The target is the OTU domain of Arabidopsis thaliana OVARIAN TUMOR DOMAIN-containing deubiquitinating enzyme 4.

Target sequence: YSIIGIPGDGRCLFRSVAHGFCLRSGKLAPGEKMQRELADELRTRVADEFIQRRQETEWFVEGDFDTYVRQIRDPHVWGGEPELFMASHVLQMPITVYMKDDKAGGLISIAEYGQEYGKDDPIRVLYHGFGHYDALLLH

Starting nanobody, numbered sequentially along the chain: QVQLVESGGGMVQPGGSLRLSCAASGFSIRTHSMSWVRRAPGKGPEWVSTIMAISGTTSYADSVKGRFTISRDNAKNTLYLQMNSLKPEDTALYYCATESLGGYEPEVHWGQGTQVTVSS

Structure prediction before any mutation:
Amino acid sequence: YSIIGIPGDGRCLFRSVAHGFCLRSGKLAPGEKMQRELADELRTRVADEFIQRRQETEWFVEGDFDTYVRQIRDPHVWGGEPELFMASHVLQMPITVYMKDDKAGGLISIAEYGQEYGKDDPIRVLYHGFGHYDALLLH
Amino acid sequence: QVQLVESGGGMVQPGGSLRLSCAASGFSIRTHSMSWVRRAPGKGPEWVSTIMAISGTTSYADSVKGRFTISRDNAKNTLYLQMNSLKPEDTALYYCATESLGGYEPEVHWGQGTQVTVSS
């Protein structure tokens, strides 16, 4: 596998997912500027998806729902599991989250979202356990 | 103000058990994925276990699978790590960590750590 390093600029979750979406869609890997723009677009659509699915999303957001959604629209606000869940709906694709097993040097799948959109060739992201995500390519 | 406080470490013989706690304040663990990470003397950080906030799915490093159990009590805002069948190689400083809490800066929150020492 290959790890595509992603800047830790608050966009890393969205950058990682957008990068994987491009590769899964048969497109060239985005450059840094295109990756940022795609990440910001995905974030906006994720925020809209929260609102569209409020009945099923309100229970897992912290605090006031409207405040949460306004905050996640800010491109500098870090995303987490709720945003991965919504991104799978926005893209209508499965997303698989991995962590690295440092002892074995391999990858462990720790979460799957969007399984209703298929199970083949998910968008793959690497979670470092500290809020940071990188894009992941399996060979 | 975000704070993570680990406790429950100590000295134990091989084969023994310990239960670590991580008390969180300033945010809700119900809505954030939480992890245990350990650092052995002279080594870098090693991921141990994660519990996902939404799914509740638990994951473990191969070196601890079957022996360690991550759990949480959302009402007490506390994360746990039950460690059974402890081995000398489990000796480390154990930290809980959370993903970024939606702040405007890239920020990882760690506790101070709790020491686990497994020796005969």

All structures and outcomes here are computed predictions, and none has been measured in the laboratory.

What happens if the binder takes Ser59→Thr/Thr98→Tyr/Gly102→Trp, across its CDR2 and CDR3 loops? The combination is predicted to be harmful, and the starting design remains the baseline. Neither molecule can be placed reliably on the target, so contacts cannot tell us why.

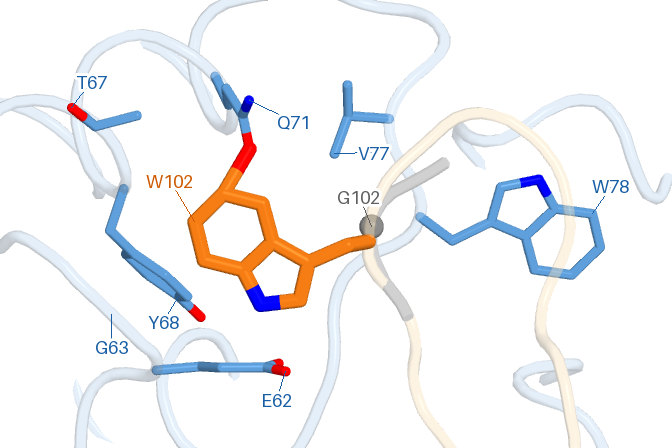
Gly102→Trp, with the old residue gray and the new one orange, near target Tyr68, Gln71 and Trp78 in blue. These views use one predicted model apiece and draw its polar contacts as dashes; a bond that most other predictions lack is treated as absent in the text.

Does reversing a CDR3 charge with Glu107→Lys matter? Predicted affinity hardly moves, so the baseline stays. With acid or base here, the binding position is uncertain.

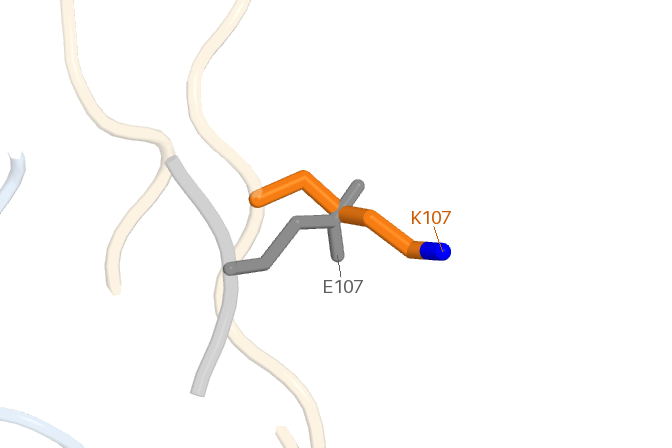
Glu107→Lys, with no target residue close enough to draw.

How about Pro106→Ile, next door? It is predicted to be harmless, but brings no gain and is dropped. Trading proline's rigid ring for a branched chain leaves the pose unresolved.

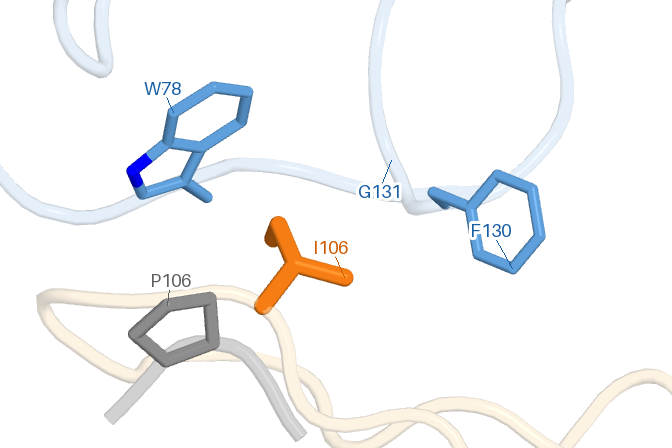
Pro106→Ile near target Trp78, Phe130 and Gly131, with the old binder laid onto the new pose.

What comes of Phe27→Trp/Ser100→Leu/Pro106→His, in CDR1 and CDR3? The candidate is about level with the baseline and is set aside. These larger side chains produce no dependable interface.

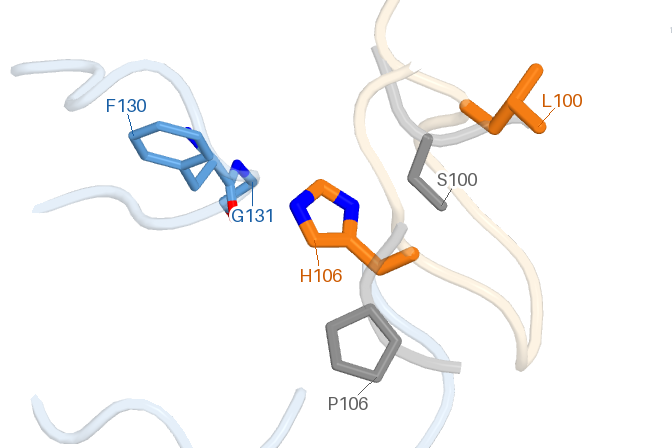
Ser100→Leu/Pro106→His with target Phe130 and Gly131, the old binder overlaid on the new pose.

What does Thr31→His do in CDR1? Expected affinity is much the same, and threonine stays. Neither the small hydroxyl nor the imidazole ring gives a trustworthy placement.

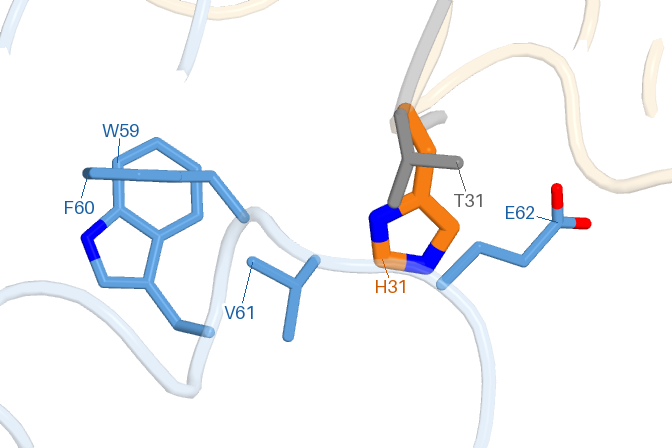
Thr31→His beside target Trp59, Phe60 and Glu62.

How does CDR3 respond to Gly102→Ile? The replacement is predicted to be harmless, though no better, and is not kept. Isoleucine generally restricts a backbone more than glycine does, but the pose is still in doubt.

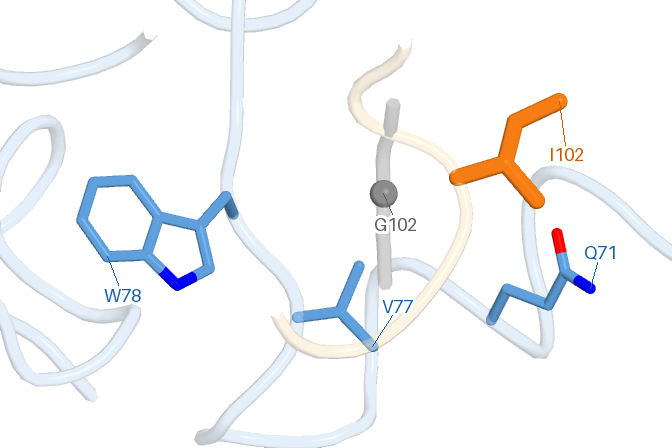
Gly102→Ile near target Gln71, Val77 and Trp78.

And Arg30→Tyr/Thr31→Ile/Ile54→Val, in CDR1 and CDR2? Predicted affinity is essentially unchanged, as is the baseline. CDR1 becomes more hydrophobic and a CDR2 side chain shrinks, with no clear binding mode emerging.

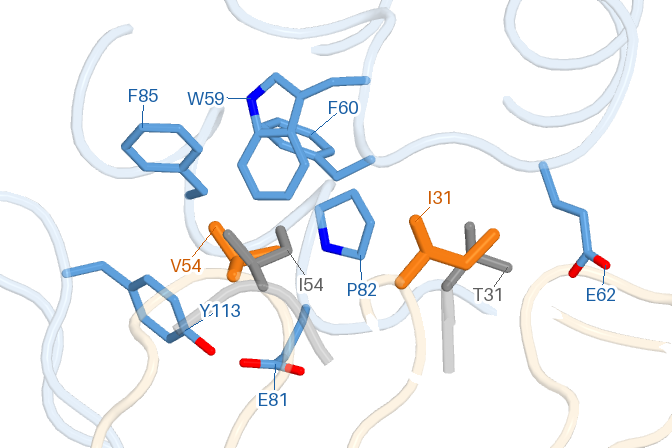
Thr31→Ile/Ile54→Val with target Trp59, Phe60, Glu81 and Phe85.

Where does Thr31→Leu/Thr57→Trp/Gly102→Val, one replacement per CDR, take us? This candidate is inferior by the score and is discarded. Each loop gains nonpolar surface, but without a reliable pose we cannot locate the cause.

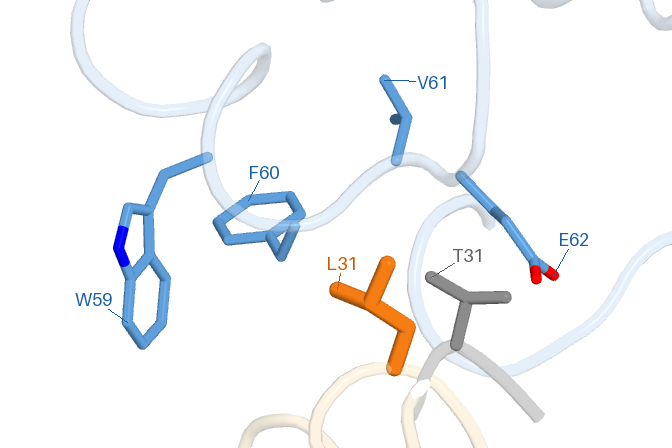
Thr31→Leu beside target Trp59, Phe60 and Glu62.

What would you expect from Ser33→Ala/Leu101→His/Glu107→Lys, in CDR1 and CDR3? Predicted affinity rises, and this becomes the baseline. We now have a pose to read: binder His101 rests against target Gly79, Gly80 and Pro82, while binder Ala33 and Lys107 make no consistent contact. A flat, polar ring may suit the backbone that glycines leave exposed. Since Glu107→Lys did little alone, histidine is a plausible contributor, but its effect is not isolated.

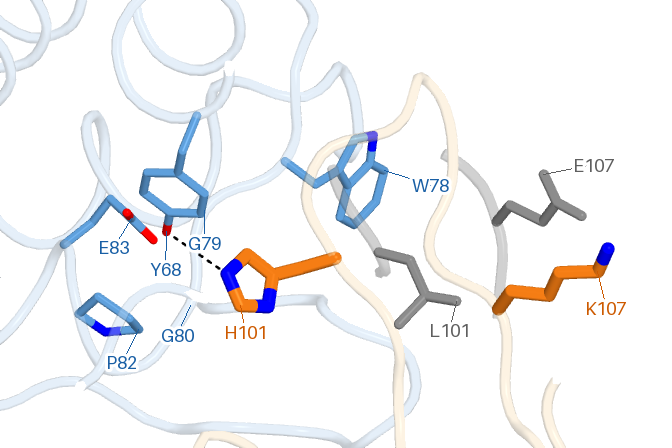
Leu101→His/Glu107→Lys with target Tyr68, Gly79, Gly80 and Pro82.

What follows from Glu99→His in CDR3? It is predicted to be harmless, with no advantage, so glutamate stays. Both side chains hydrogen-bond to target Tyr127. Glutamate also touches target Phe130 and bonds to the Gly131 backbone, whereas histidine lies against Tyr127 and Gly129 and bonds to the latter's backbone. Elsewhere, contacts form with target Tyr68 and Asp102, while binder Arg30 and Thr57 lose their packing. The exchanges appear to cancel.

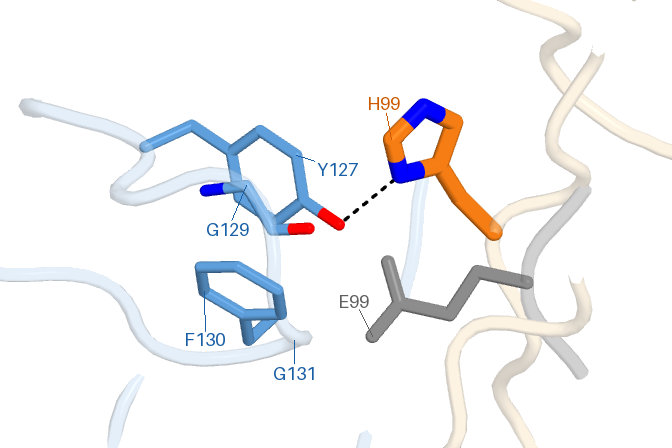
Glu99→His among target Tyr127, Gly129, Phe130 and Gly131.

How does Phe27→Arg/His32→Lys/His101→Asn fare, in CDR1 and CDR3? It roughly ties by the score, and the baseline holds. Binder Arg27 and Lys32 form salt bridges with target Glu62, which their predecessors only grazed. However, Asn101 gives up histidine's contacts with target Gly79, Gly80 and Pro82, and binder Glu46 loses its salt bridge to target Lys103. The new charge pairs may merely offset such losses.

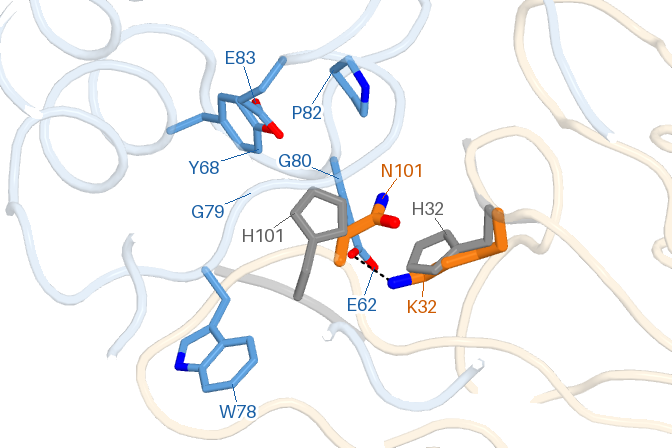
His32→Lys/His101→Asn with target Glu62, Gly79, Gly80 and Pro82.

What about Ser100→Glu, also in CDR3? It is expected to enhance affinity and joins the baseline. Neither residue holds a steady contact with the target, so direct contacts do not explain the gain. Its neighbours do acquire packing, binder Glu99 against target Tyr127 and binder His101 against target Tyr68, which suggests an effect on how the loop sits. The gain comes despite binder Arg38 approaching the likewise positive target Lys103.

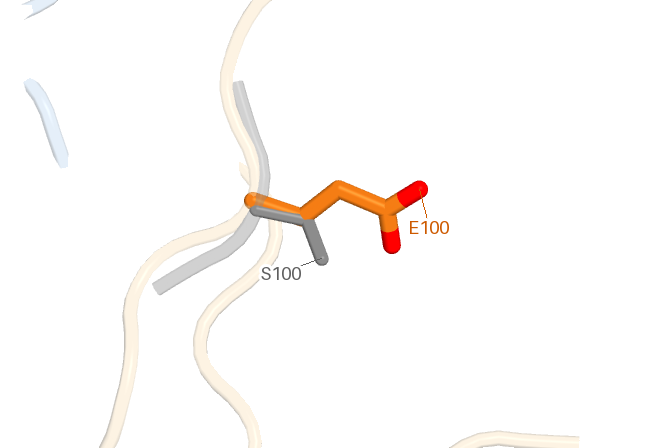
Ser100→Glu, with no target residue within drawing range.

Does Glu105→Pro alter things further along the loop? It is predicted to be slightly helpful and is carried forward. Glutamate only brushes target Trp78, while proline settles against it, a pairing that aromatic rings often favor. Binder His32 also gains packing with target Glu62, and binder Ser55 with target Tyr113. Binder His101 leaves target Gly79 and Gly80, perhaps limiting the benefit.

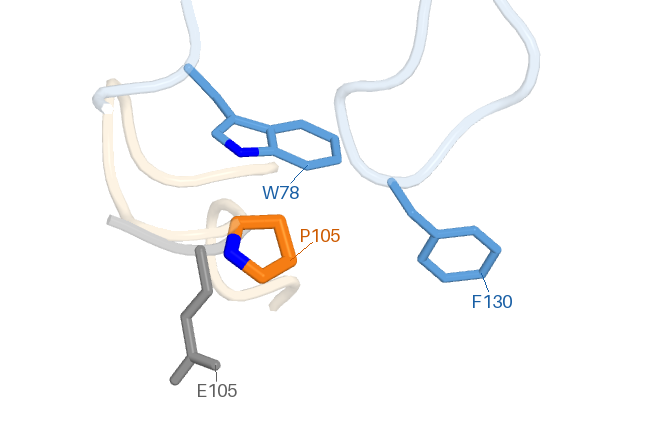
Glu105→Pro beside target Trp78 and Phe130.

What does CDR2 make of Thr57→Gln? The candidate is superior by the score and becomes the baseline. Glutamine keeps threonine's packing against target Ile110 and Ala111, and adds hydrogen bonds to the Ser109 side chain and the backbone of Ser109, Ala111 and Glu112. Its longer reach probably lets the amide satisfy polar groups along this target strand. Nearby, binder Met52 gains contact with target Ile110 as binder Trp47 loses it, and binder Glu99 lets go of target Phe130.

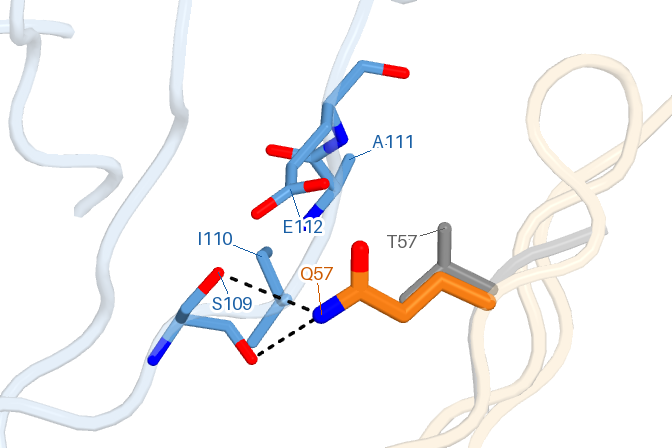
Thr57→Gln along target Ser109, Ile110, Ala111 and Glu112.

And Gln57→Leu, at the same position? Predicted affinity falls, so glutamine stays. Leucine still lies against target Ile110 and Ala111, but its side chain cannot hydrogen-bond. Threonine, glutamine and leucine all pack here, yet only glutamine bonds to the strand. That points to the polar contacts as its advantage, although other contacts shift too.

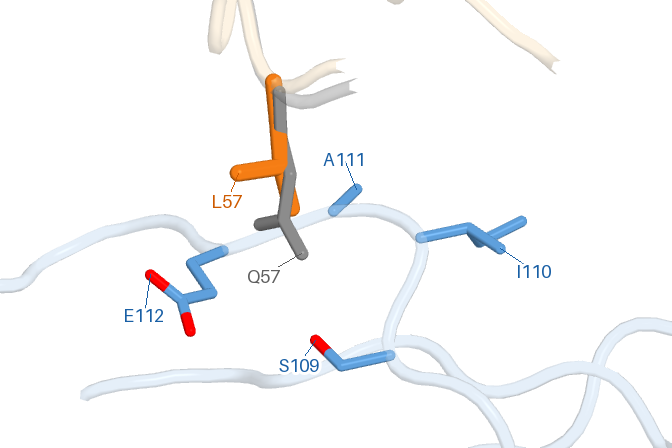
Gln57→Leu along target Ser109, Ile110, Ala111 and Glu112.

What is the effect of Ser28→Gly/His101→Met/Gly103→Trp, in CDR1 and CDR3? It is expected to reduce affinity greatly and is rejected. Binder Gly103 makes a backbone-to-backbone hydrogen bond with target Trp78; tryptophan loses it and leans on target Tyr68, Gln71 and Val77. Methionine exchanges histidine's partners, target Tyr68 and Pro82, for Gly80 and Tyr127, while position 28 skims target Glu62 either way. The added bulk may displace CDR3, but no single replacement can be blamed.

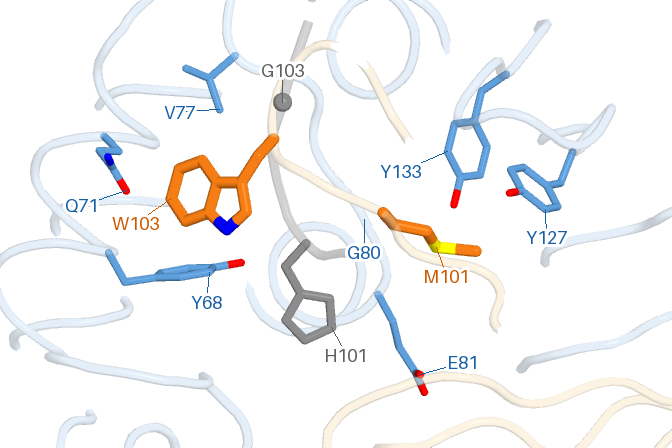
His101→Met/Gly103→Trp among target Tyr68, Gln71, Val77, Gly80 and Tyr127.

How does Met52→Tyr play out in CDR2? Predicted affinity falls sharply, and methionine is retained. Both residues contact target Glu81, Ile110 and Ala111, so their own partners do not explain the drop. Binder Gln57, however, loses its hydrogen bonds to target Ser109 while gaining one to the Ile110 backbone, and binder Trp47 shifts from target Ile108 to Ile110. A rigid ring may disturb neighbours that flexible methionine accommodates.

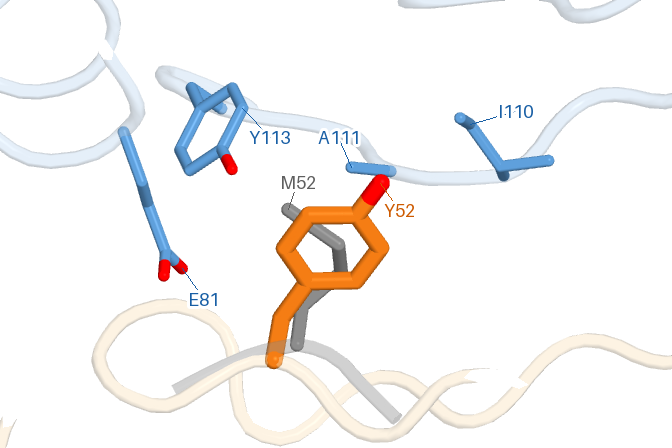
Met52→Tyr among target Glu81, Ile110, Ala111 and Tyr113.

The best design therefore carries Ser33→Ala/Thr57→Gln/Ser100→Glu/Leu101→His/Glu105→Pro/Glu107→Lys. It is far superior to the start by the score, and its interface is predicted with moderate confidence.

Final sequence: QVQLVESGGGMVQPGGSLRLSCAASGFSIRTHAMSWVRRAPGKGPEWVSTIMAISGQTSYADSVKGRFTISRDNAKNTLYLQMNSLKPEDTALYYCATEEHGGYPPKVHWGQGTQVTVSS

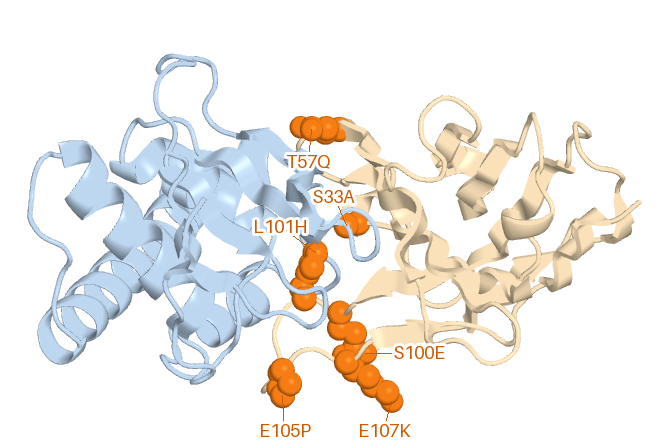
The final complex, with the target pale blue, the binder pale orange and side chains that differ from the start as orange spheres.

So what does this target want from a binder? Along its Ser109 to Glu112 strand, the predictions favor a side chain at binder position 57 that both packs and hydrogen-bonds, as glutamine does, with flexible methionine at 52. Around target Trp78, they favor keeping binder Gly103 with its backbone bond, and slightly prefer proline at 105. Glutamate is favored at 100, apparently indirectly, and histidine at 101 fits against target Tyr68 and Pro82, though its separate contribution is unknown.

Unchanged residues carry much of the remaining modelled interface. The binder's backbone at 53 to 55 bonds to target Glu81, and its Ile54 fills a hydrophobic patch formed by target Phe60, Pro82 and Phe85. Binder Thr31, Glu99 and Tyr104 supply hydrogen bonds to target Glu62, Tyr127 and Asp74, respectively. In the framework, Trp47 covers target Met99 and Ile108, and Glu46 pairs with target Lys103.

The predictions argue against leucine at 57, tyrosine at 52, and the combination that puts methionine at 101 and tryptophan at 103. Overall, they favor preserving hydrogen bonds to the target's backbone over adding hydrophobic bulk.